Target: DUF5659 domain-containing protein, from Bacillales.

Target sequence: MTNLKVKERFYFSYSKKESDFLKEKGLFYITKAIHPQSNVCFTMWDRNEDLLTILKEFNQLHKNVN

Starting binder, the first incumbent: SNPNEAIIVIKLGGKEVLRKTYDRNNPDEALKALEKVRKRLLKLKKVDKRAVELSIEAAMGMIKEGPPGLIMDIPLLEEIAKQN

Modelled complex:
């Protein structure tokens, strides 16, 4: 959606494990970025259905369940 | 120093192509600089045009939405094709 805010249009991954998982599933980030005041690194991804499906898999694999 | 001062840095394949300090309350100069760099990058054969368009759109949105600056590294077309 062209009128969405950045956080609604894009997904920011702050976890190397997460971003590596996304790459292994065949996705590639739009860009890599750093917040200069905190030096926090993140990758930015297109928030599309493929991403959301793969994120669901990632969260299920890393879910602490008894 | 100045609490409203922020910086925008754009890199392409690790090479800096824009560095601009700006006032968070008056981002127009940074937005104009981003538009200029977008036009320059879209002329290059080594870029993924979609990645450039989306990256600059995100940078403009981040500047407007208030985070204090951004350092962004747009991948080269060859980096996207290799996925590594």
């Amino acid at each position: 959606m062209t009128n969405l805010k950045v956080k609604e249009r894009f997904y920011f991954s702050y976890s190397k494990k997460e971003s590596d998982f996304l790459k292994e599933k065949g996705l590639f980030y739009i860009t890599k970025a750093i917040h200069p005041q905190s030096n926090v690194c993140f990758t930015m991804w297109d928030r599309n259905e493929d991403l959301l499906t793969i994120l669901k898999e990632f969260n299920q694999l890393h879910k602490n369940v008894n | 120093s100045n609490p409203n001062e922020a910086i925008i840095v754009i890199k392409l394949g690790g090479k800096e192509v824009l560095r601009k300090t700006y006032d968070r309350n008056n981002p127009d100069e940074a937005l104009k600089a981003l538009e200029k760099v977008r036009k320059r990058l879209l002329k290059l054969k080594k870029v993924d045009k979609r990645a450039v368009e989306l990256s600059i759109e995100a940078a403009m949105g981040m500047i407007k939405e208030g985070p204090p600056g951004l350092i962004m590294d747009i991948p080269l077309l060859e980096e996207i094709a290799k996925q590594n």

Every structure here is a computed model, and whether a substitution strengthens, weakens or preserves binding is likewise a computational judgement, not a measurement.

## M62->L, E65->D

This variant comes out ahead in the prediction, so L62 and D65 are carried forward. Both positions sit on the binder's second helix. L62 keeps the contacts M62 has with V6 and F12 of the target. E65 packs against K5 and V6 and its side chain hydrogen-bonds to the V6 backbone; D65 holds nothing steadily. Elsewhere, binder P67 now rests on target H35. The contacts do not explain the gain, and the two substitutions cannot be separated.

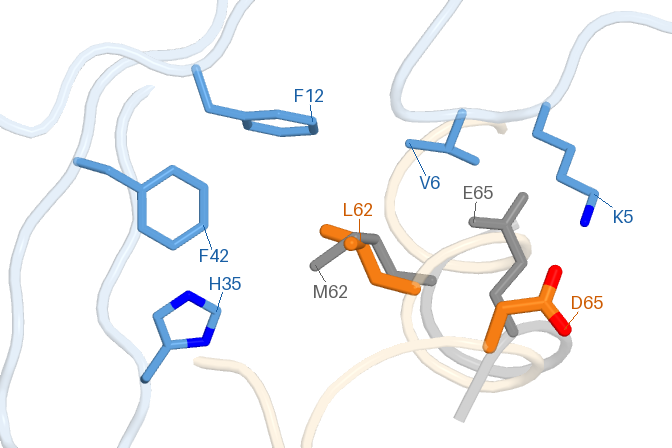
Close-up of M62->L and E65->D, with the old side chains in gray, the new ones in orange and target residues K5, V6, F12, H35 and F42 in blue. Only one of the repeated predictions is pictured each time, with dashes for its possible hydrogen bonds; the text counts only contacts that most of the models share.

## D48->S, A51->Q, L62->M

Predicted binding is stronger with these three together, and S48, Q51 and M62 join the incumbent. Position 48, in a loop, has no steady target contact before or after. M62 covers V6 and F12 just as L62 does. The visible change is on the second helix at 51: A51 only grazes I30, while the side chain of Q51 hydrogen-bonds to the backbone of Y29 and I30 and also packs on I30. Glutamine's polar end probably helps by satisfying exposed backbone, though the credit stays shared.

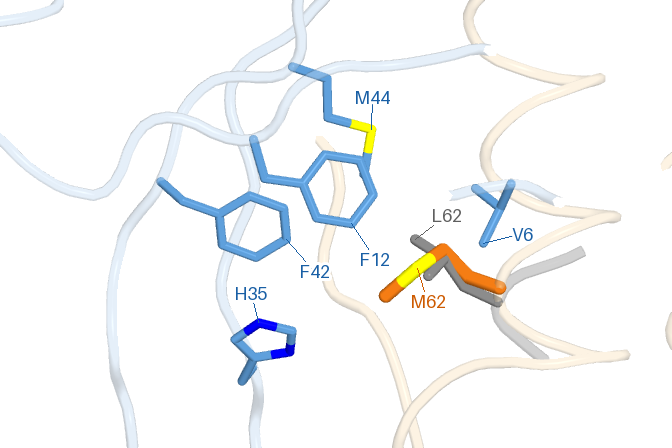
Close-up of L62->M beside target residues V6, F12, H35, F42 and M44.

## Q51->F, M62->L

By the model, this variant is less likely to bind, and the incumbent stays. F51 packs on Y29 and I30 of the target but gives up both of Q51's hydrogen bonds to their backbone. L62 keeps F12, leaves V6 and reaches M44. Binder E57 also loses its packing on F10. A likely reason is that phenylalanine's side chain, being nonpolar, cannot replace the lost hydrogen bonds.

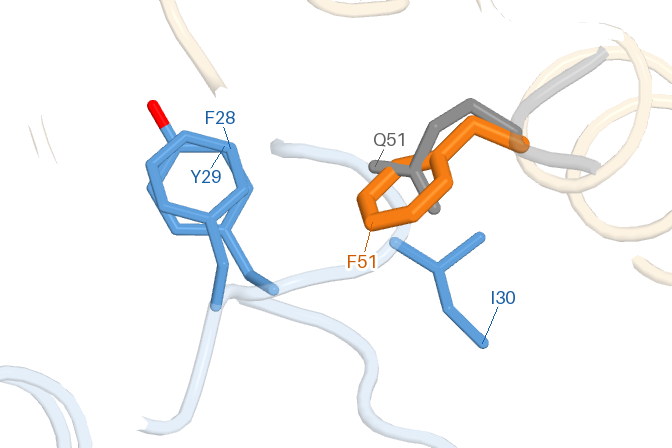
Close-up of Q51->F beside target residues F28, Y29 and I30.

## E57->D, L70->E

The pair falls behind the incumbent in the prediction and is dropped. On the second helix, D57 keeps the salt bridge to target R9 but no longer packs on F10. On the third strand, L70 packs on M44; E70 turns to H35 instead, with a hydrogen bond, and also lies against F42. Binder I7 and P68 lose their contacts with P36 and Q37. The charge of E70 may fit poorly where a nonpolar side chain met M44.

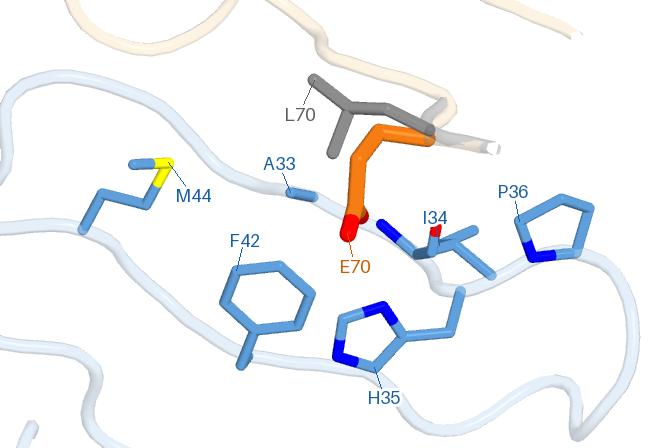
Close-up of L70->E beside target residues A33, I34, H35, P36, F42 and M44.

## R50->I, A58->V, D65->F

Predicted binding is weaker here, and none of the three is kept. All lie on the second helix. R50 forms a salt bridge with target D46; I50 has no steady contact. V58 does more than A58, adding F12 and M44 to F10. F65 finds no lasting partner, where D65 merely grazes K5. Contacts from I7 to P36, E57 to F10 and M62 to V6 also disappear. Losing the opposite charge that answers D46 is a plausible cost, but the substitutions come as a set.

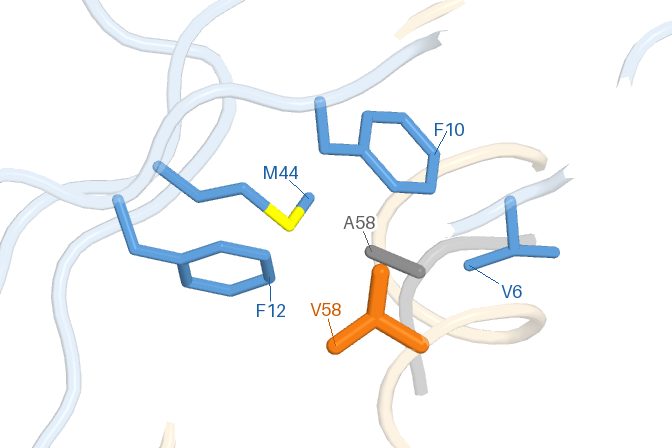
Close-up of A58->V beside target residues V6, F10, F12 and M44.

## E57->L, Q83->F

This variant is less likely to bind, by the model, so E57 and Q83 remain. L57 loses the salt bridge with R9 and the packing on F10, touching M1 of the target instead. On the third helix, F83 broadens its reach from F28 to K23, L27 and F28. That added contact does not rescue the pair, perhaps because a nonpolar leucine leaves the charge of R9 unanswered.

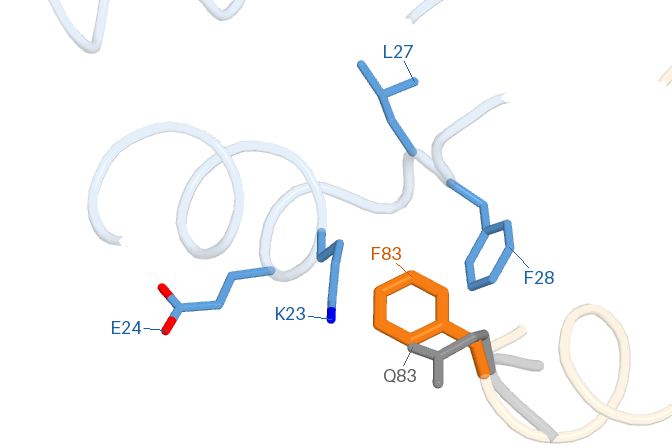
Close-up of Q83->F beside target residues K23, E24, L27 and F28.

## D65->E, P67->A

Here the variant comes out ahead, and E65 and A67 enter the incumbent. On the second helix, E65 packs on V6 and its side chain hydrogen-bonds to the V6 backbone, where D65 only brushes K5. In the following loop, P67 has a marginal contact with H35 and A67 has none. Glutamate's extra length probably lets it reach V6, but P67->A may contribute too.

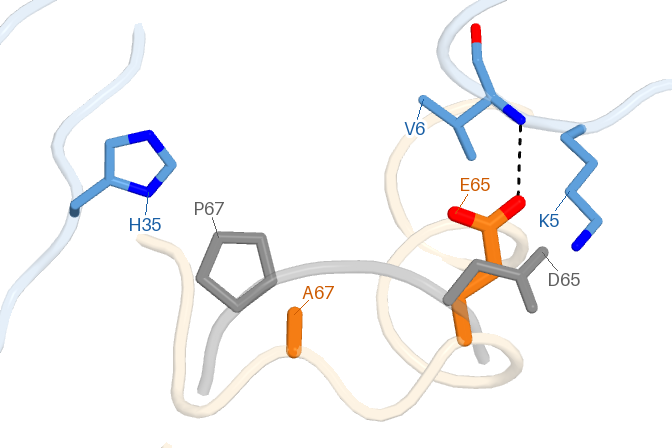
Close-up of D65->E and P67->A beside target residues K5, V6 and H35.

## G69->W, P75->M

Predicted binding is much weaker, and the incumbent is unchanged. G69, on the third strand, lies at the edge of target P36; P75, in a loop, packs on F28 and Y29. With both replaced, the model no longer places the binder with confidence, so new contacts cannot be read. Tryptophan's bulk in place of glycine may be hard to accommodate, though the methionine could share the blame.

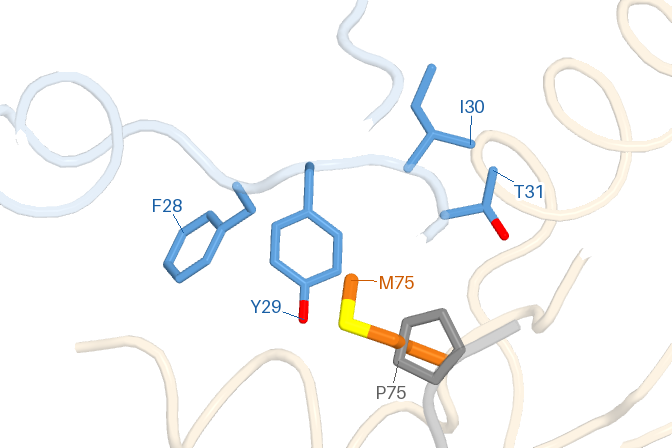
Close-up of P75->M beside target residues F28, Y29, I30 and T31.

## E65->V, I71->D

The pair drops far behind in the prediction and is set aside. V65 loses everything E65 has at V6: the packing and the hydrogen bond to its backbone. On the third strand, D71 keeps the backbone-to-backbone hydrogen bond with target I34, but its side chain packs on I34 rather than P36. Binder E57 also leaves F10. Aspartate's charge is probably a poor match for these nonpolar neighbors; the loss at 65 may matter as well.

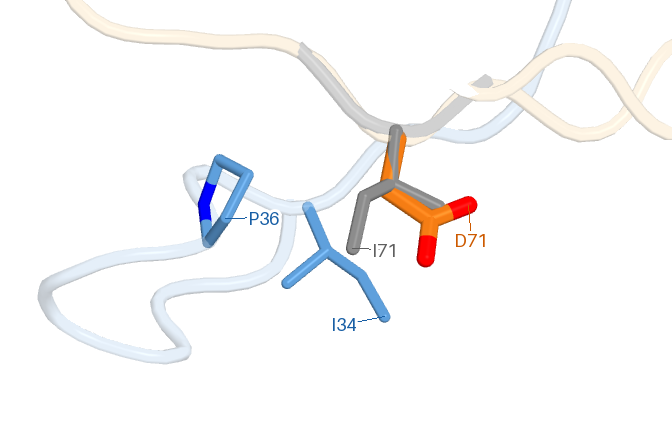
Close-up of I71->D beside target residues I34 and P36.

## S55->Y, M72->Q

By the model, this variant is far less likely to bind, and S55 and M72 stay. The binder shifts on the target. Y55, on the second helix, packs on I30 and its side chain hydrogen-bonds to the Y29 backbone, but Q51 loses all its contacts with Y29 and I30. On the third strand, Q72 holds T31, adding a hydrogen bond, yet gives up M44. The larger tyrosine may be what displaces Q51, an inference the paired change leaves open.

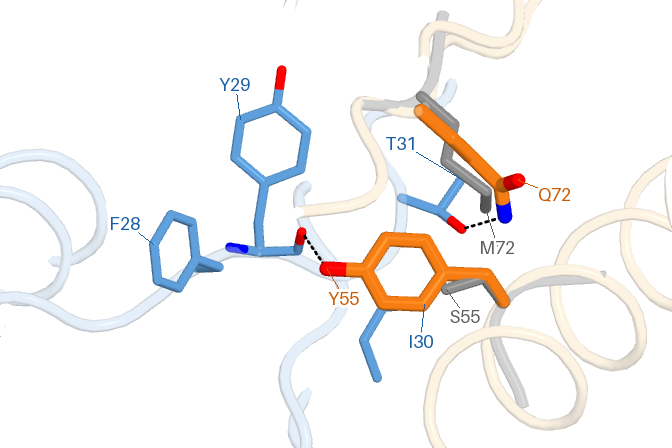
Close-up of M72->Q and S55->Y, with the old binder laid onto the new pose, beside target residues F28, Y29, I30 and T31.

## Q51->M, L70->Y, I71->V

This set ends up far behind the incumbent in the prediction, and nothing is kept. M51 still packs on Y29 and I30, without Q51's hydrogen bonds to their backbone. Y70 exchanges M44 for H35. V71 retains the backbone pairing with I34 but no longer packs on P36. New contacts from A58 to M44 and from the Q83 side chain to the L27 backbone do not compensate. Methionine's lack of hydrogen-bonding ability may be part of the cost.

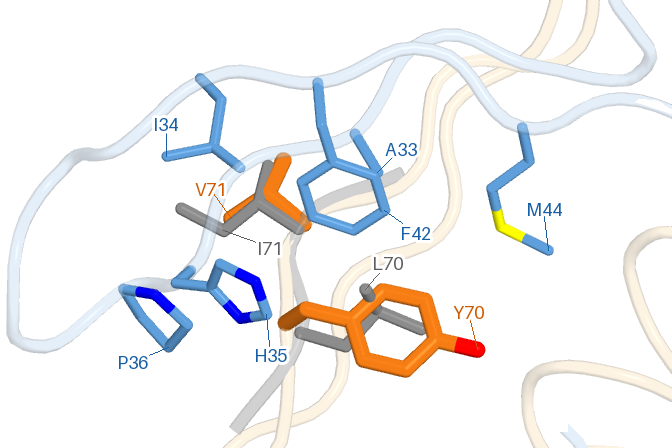
Close-up of L70->Y and I71->V beside target residues A33, I34, H35, P36, F42 and M44.

## I7->K, E65->Q, G69->N

Predicted binding is far weaker with this trio, so the incumbent holds. K7, on the first strand, loses I7's packing on P36, while N69 on the third strand gains a contact there. Q65 has none of E65's contacts with V6. Q51 also loses its hydrogen bond to the I30 backbone. Placing a charged lysine where isoleucine met a proline is one plausible cost among several.

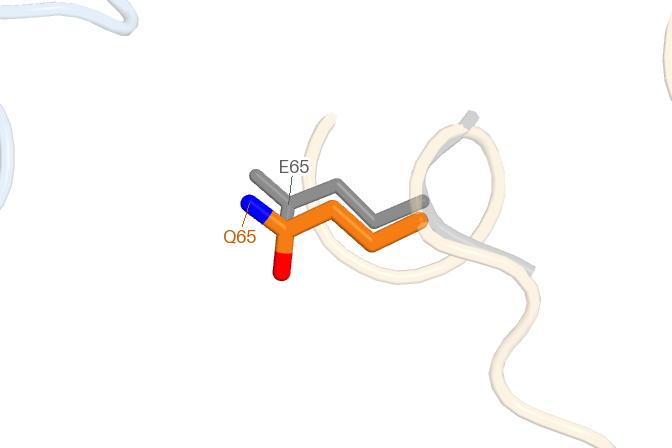
Close-up of E65->Q, with the old binder laid onto the new pose and no target residue close enough to be drawn.

## L54->M, E57->Y, D73->L

The model makes this variant much less likely to bind, and it is not carried forward. On the second helix, M54 keeps F10 and I30 and adds D46. Y57 stays on F10 and its side chain hydrogen-bonds to the backbone of T2 and L4, but the salt bridge with R9 is gone. L73, on the third strand, preserves its backbone hydrogen bonds to T31 and K32 and packs on K32 and I34. Meanwhile L70 leaves M44, and P75 leaves F28 and Y29. Tyrosine's missing negative charge may hurt beside R9.

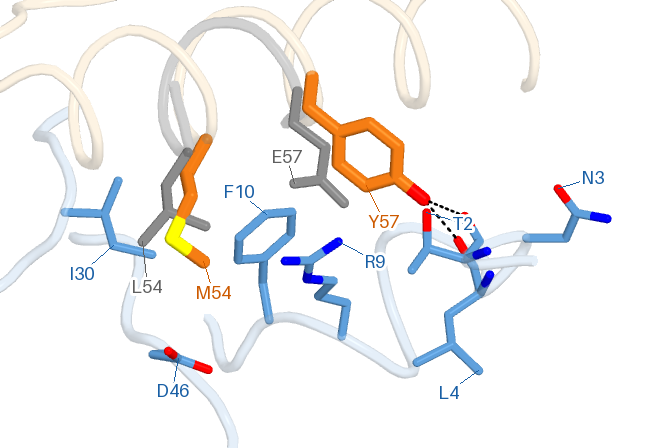
Close-up of E57->Y and L54->M beside target residues T2, N3, L4, R9, F10, I30 and D46.

## P68->L, I71->T, I80->Q

Together these substitutions give much weaker predicted binding, and the incumbent stands. L68, in the loop, still packs on Q37. T71 keeps the backbone pairing with I34 but loses P36. On the third helix, Q80 has only a faint contact with F28, where I80 packs firmly. P75 also comes away from F28 and Y29, and L70 from M44. The more polar side chains at 71 and 80 probably suit their nonpolar neighbors less well.

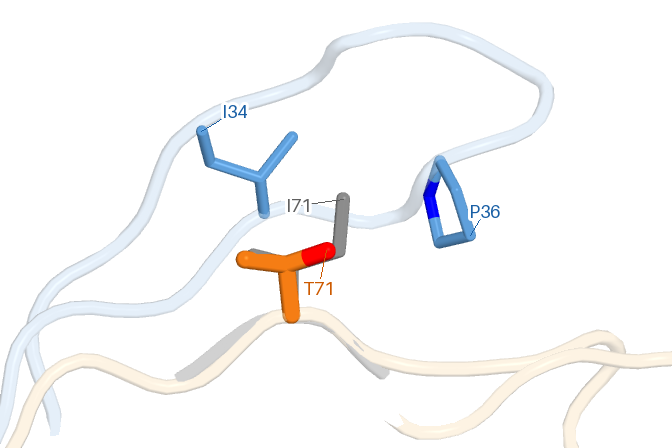
Close-up of I71->T beside target residues I34 and P36.

## I7->V, V37->I, Q51->F

This variant trails the incumbent in the prediction, so all three are dropped. V7 still packs on P36, and position 37, on the first helix, has no steady target contact either way. F51 packs on F28, Y29 and I30 but loses the hydrogen bonds to the Y29 and I30 backbone. The S55 side chain picks up one to I30, while L70 loses M44. As before, phenylalanine's nonpolar side chain may be the weak point.

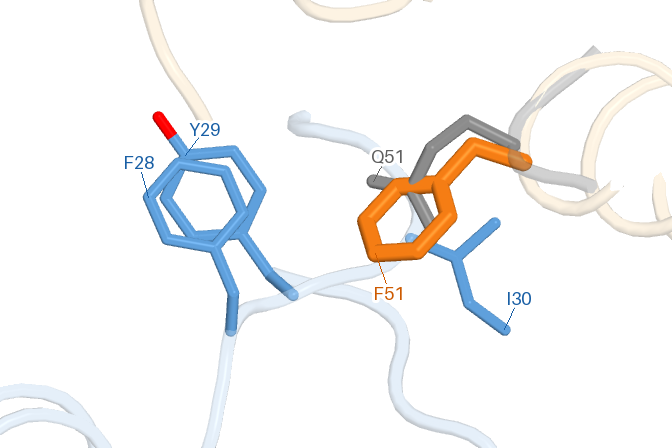
Close-up of Q51->F beside target residues F28, Y29 and I30.

## L54->A, M62->R

Behind the incumbent once more, by the model, this pair is rejected. A54 still meets F10 and I30. R62 gives up V6 for F42, keeps F12 and hydrogen-bonds to H35. Q51, though unchanged, loses its packing on I30 and its hydrogen bonds to the Y29 and I30 backbone. Alanine's smaller side chain may support the second helix less well, but R62 could equally be responsible.

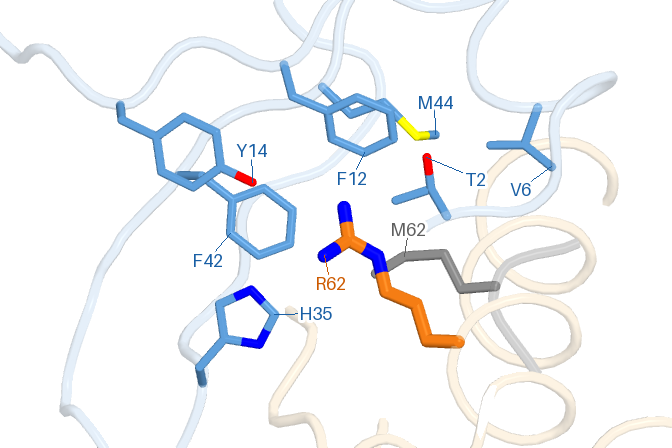
Close-up of M62->R beside target residues T2, V6, F12, Y14, H35, F42 and M44.

## I7->V, G61->D

Predicted binding is weaker, and I7 and G61 are retained. This time V7 loses P36. D61, on the second helix, packs on V6, where G61 barely reaches it, but E65 loses both its packing on V6 and its hydrogen bond to that backbone. E57 also leaves F10. A second negative charge near E65 may disturb it, though the contacts cannot prove this.

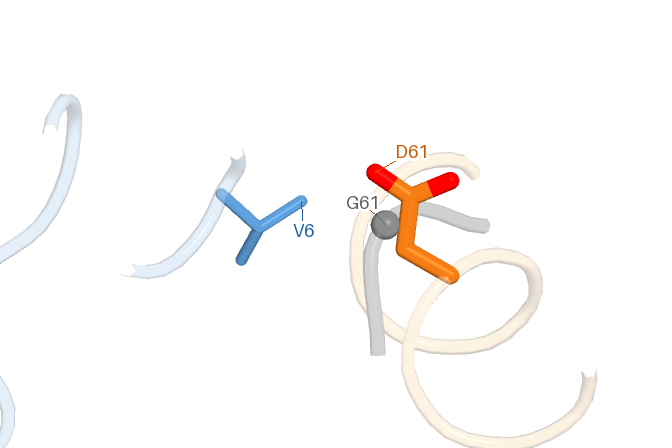
Close-up of G61->D beside target residue V6.

## The final incumbent

The best design differs from the start by D48->S, A51->Q and P67->A; positions 62 and 65 have returned to M and E. Its predicted binding is far stronger than the starting design's, and its modelled interface is confident.

Final binder: SNPNEAIIVIKLGGKEVLRKTYDRNNPDEALKALEKVRKRLLKLKKVSKRQVELSIEAAMGMIKEGAPGLIMDIPLLEEIAKQN

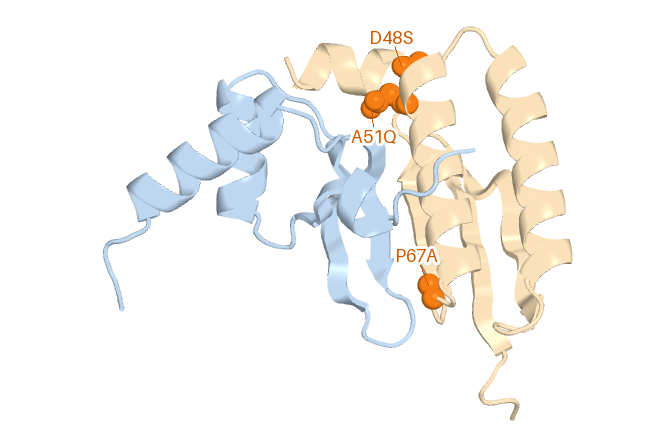
The whole final complex, with the target in pale blue, the binder in pale orange and the side chains that differ from the start as orange spheres.

## What this target wants from a binder

These are lessons the predictions favor; no substitution is tested alone, so each keeps some doubt.

The second helix carries much of the interface. Position 51 favors a side chain that can hydrogen-bond to the Y29 and I30 backbone: Q51 arrives in a winning set, and every variant with F or M there falls behind. R50 and E57 supply charges opposite D46 and R9. Charge alone may not suffice at 57, since D57 keeps the salt bridge in a losing pair. L54, A58 and M62 offer nonpolar contact with F10, I30, V6 and F12; leucine at 62 appears in both winning and losing variants. E65 suits V6, although D65 also features in a winning pair.

On the strands, I7 and I71 favor nonpolar packing on P36, L70 meets M44, and M72 covers T31 and M44. D73 contributes through its backbone. Near F28, P75, I80 and Q83 are best left in place.

Avoid charged or polar replacements at 7, 70 and 71, bulk at G69, and trading Q51's hydrogen bonds for more packing. New contacts alone are a poor guide: several losing variants gain them while neighboring residues let go.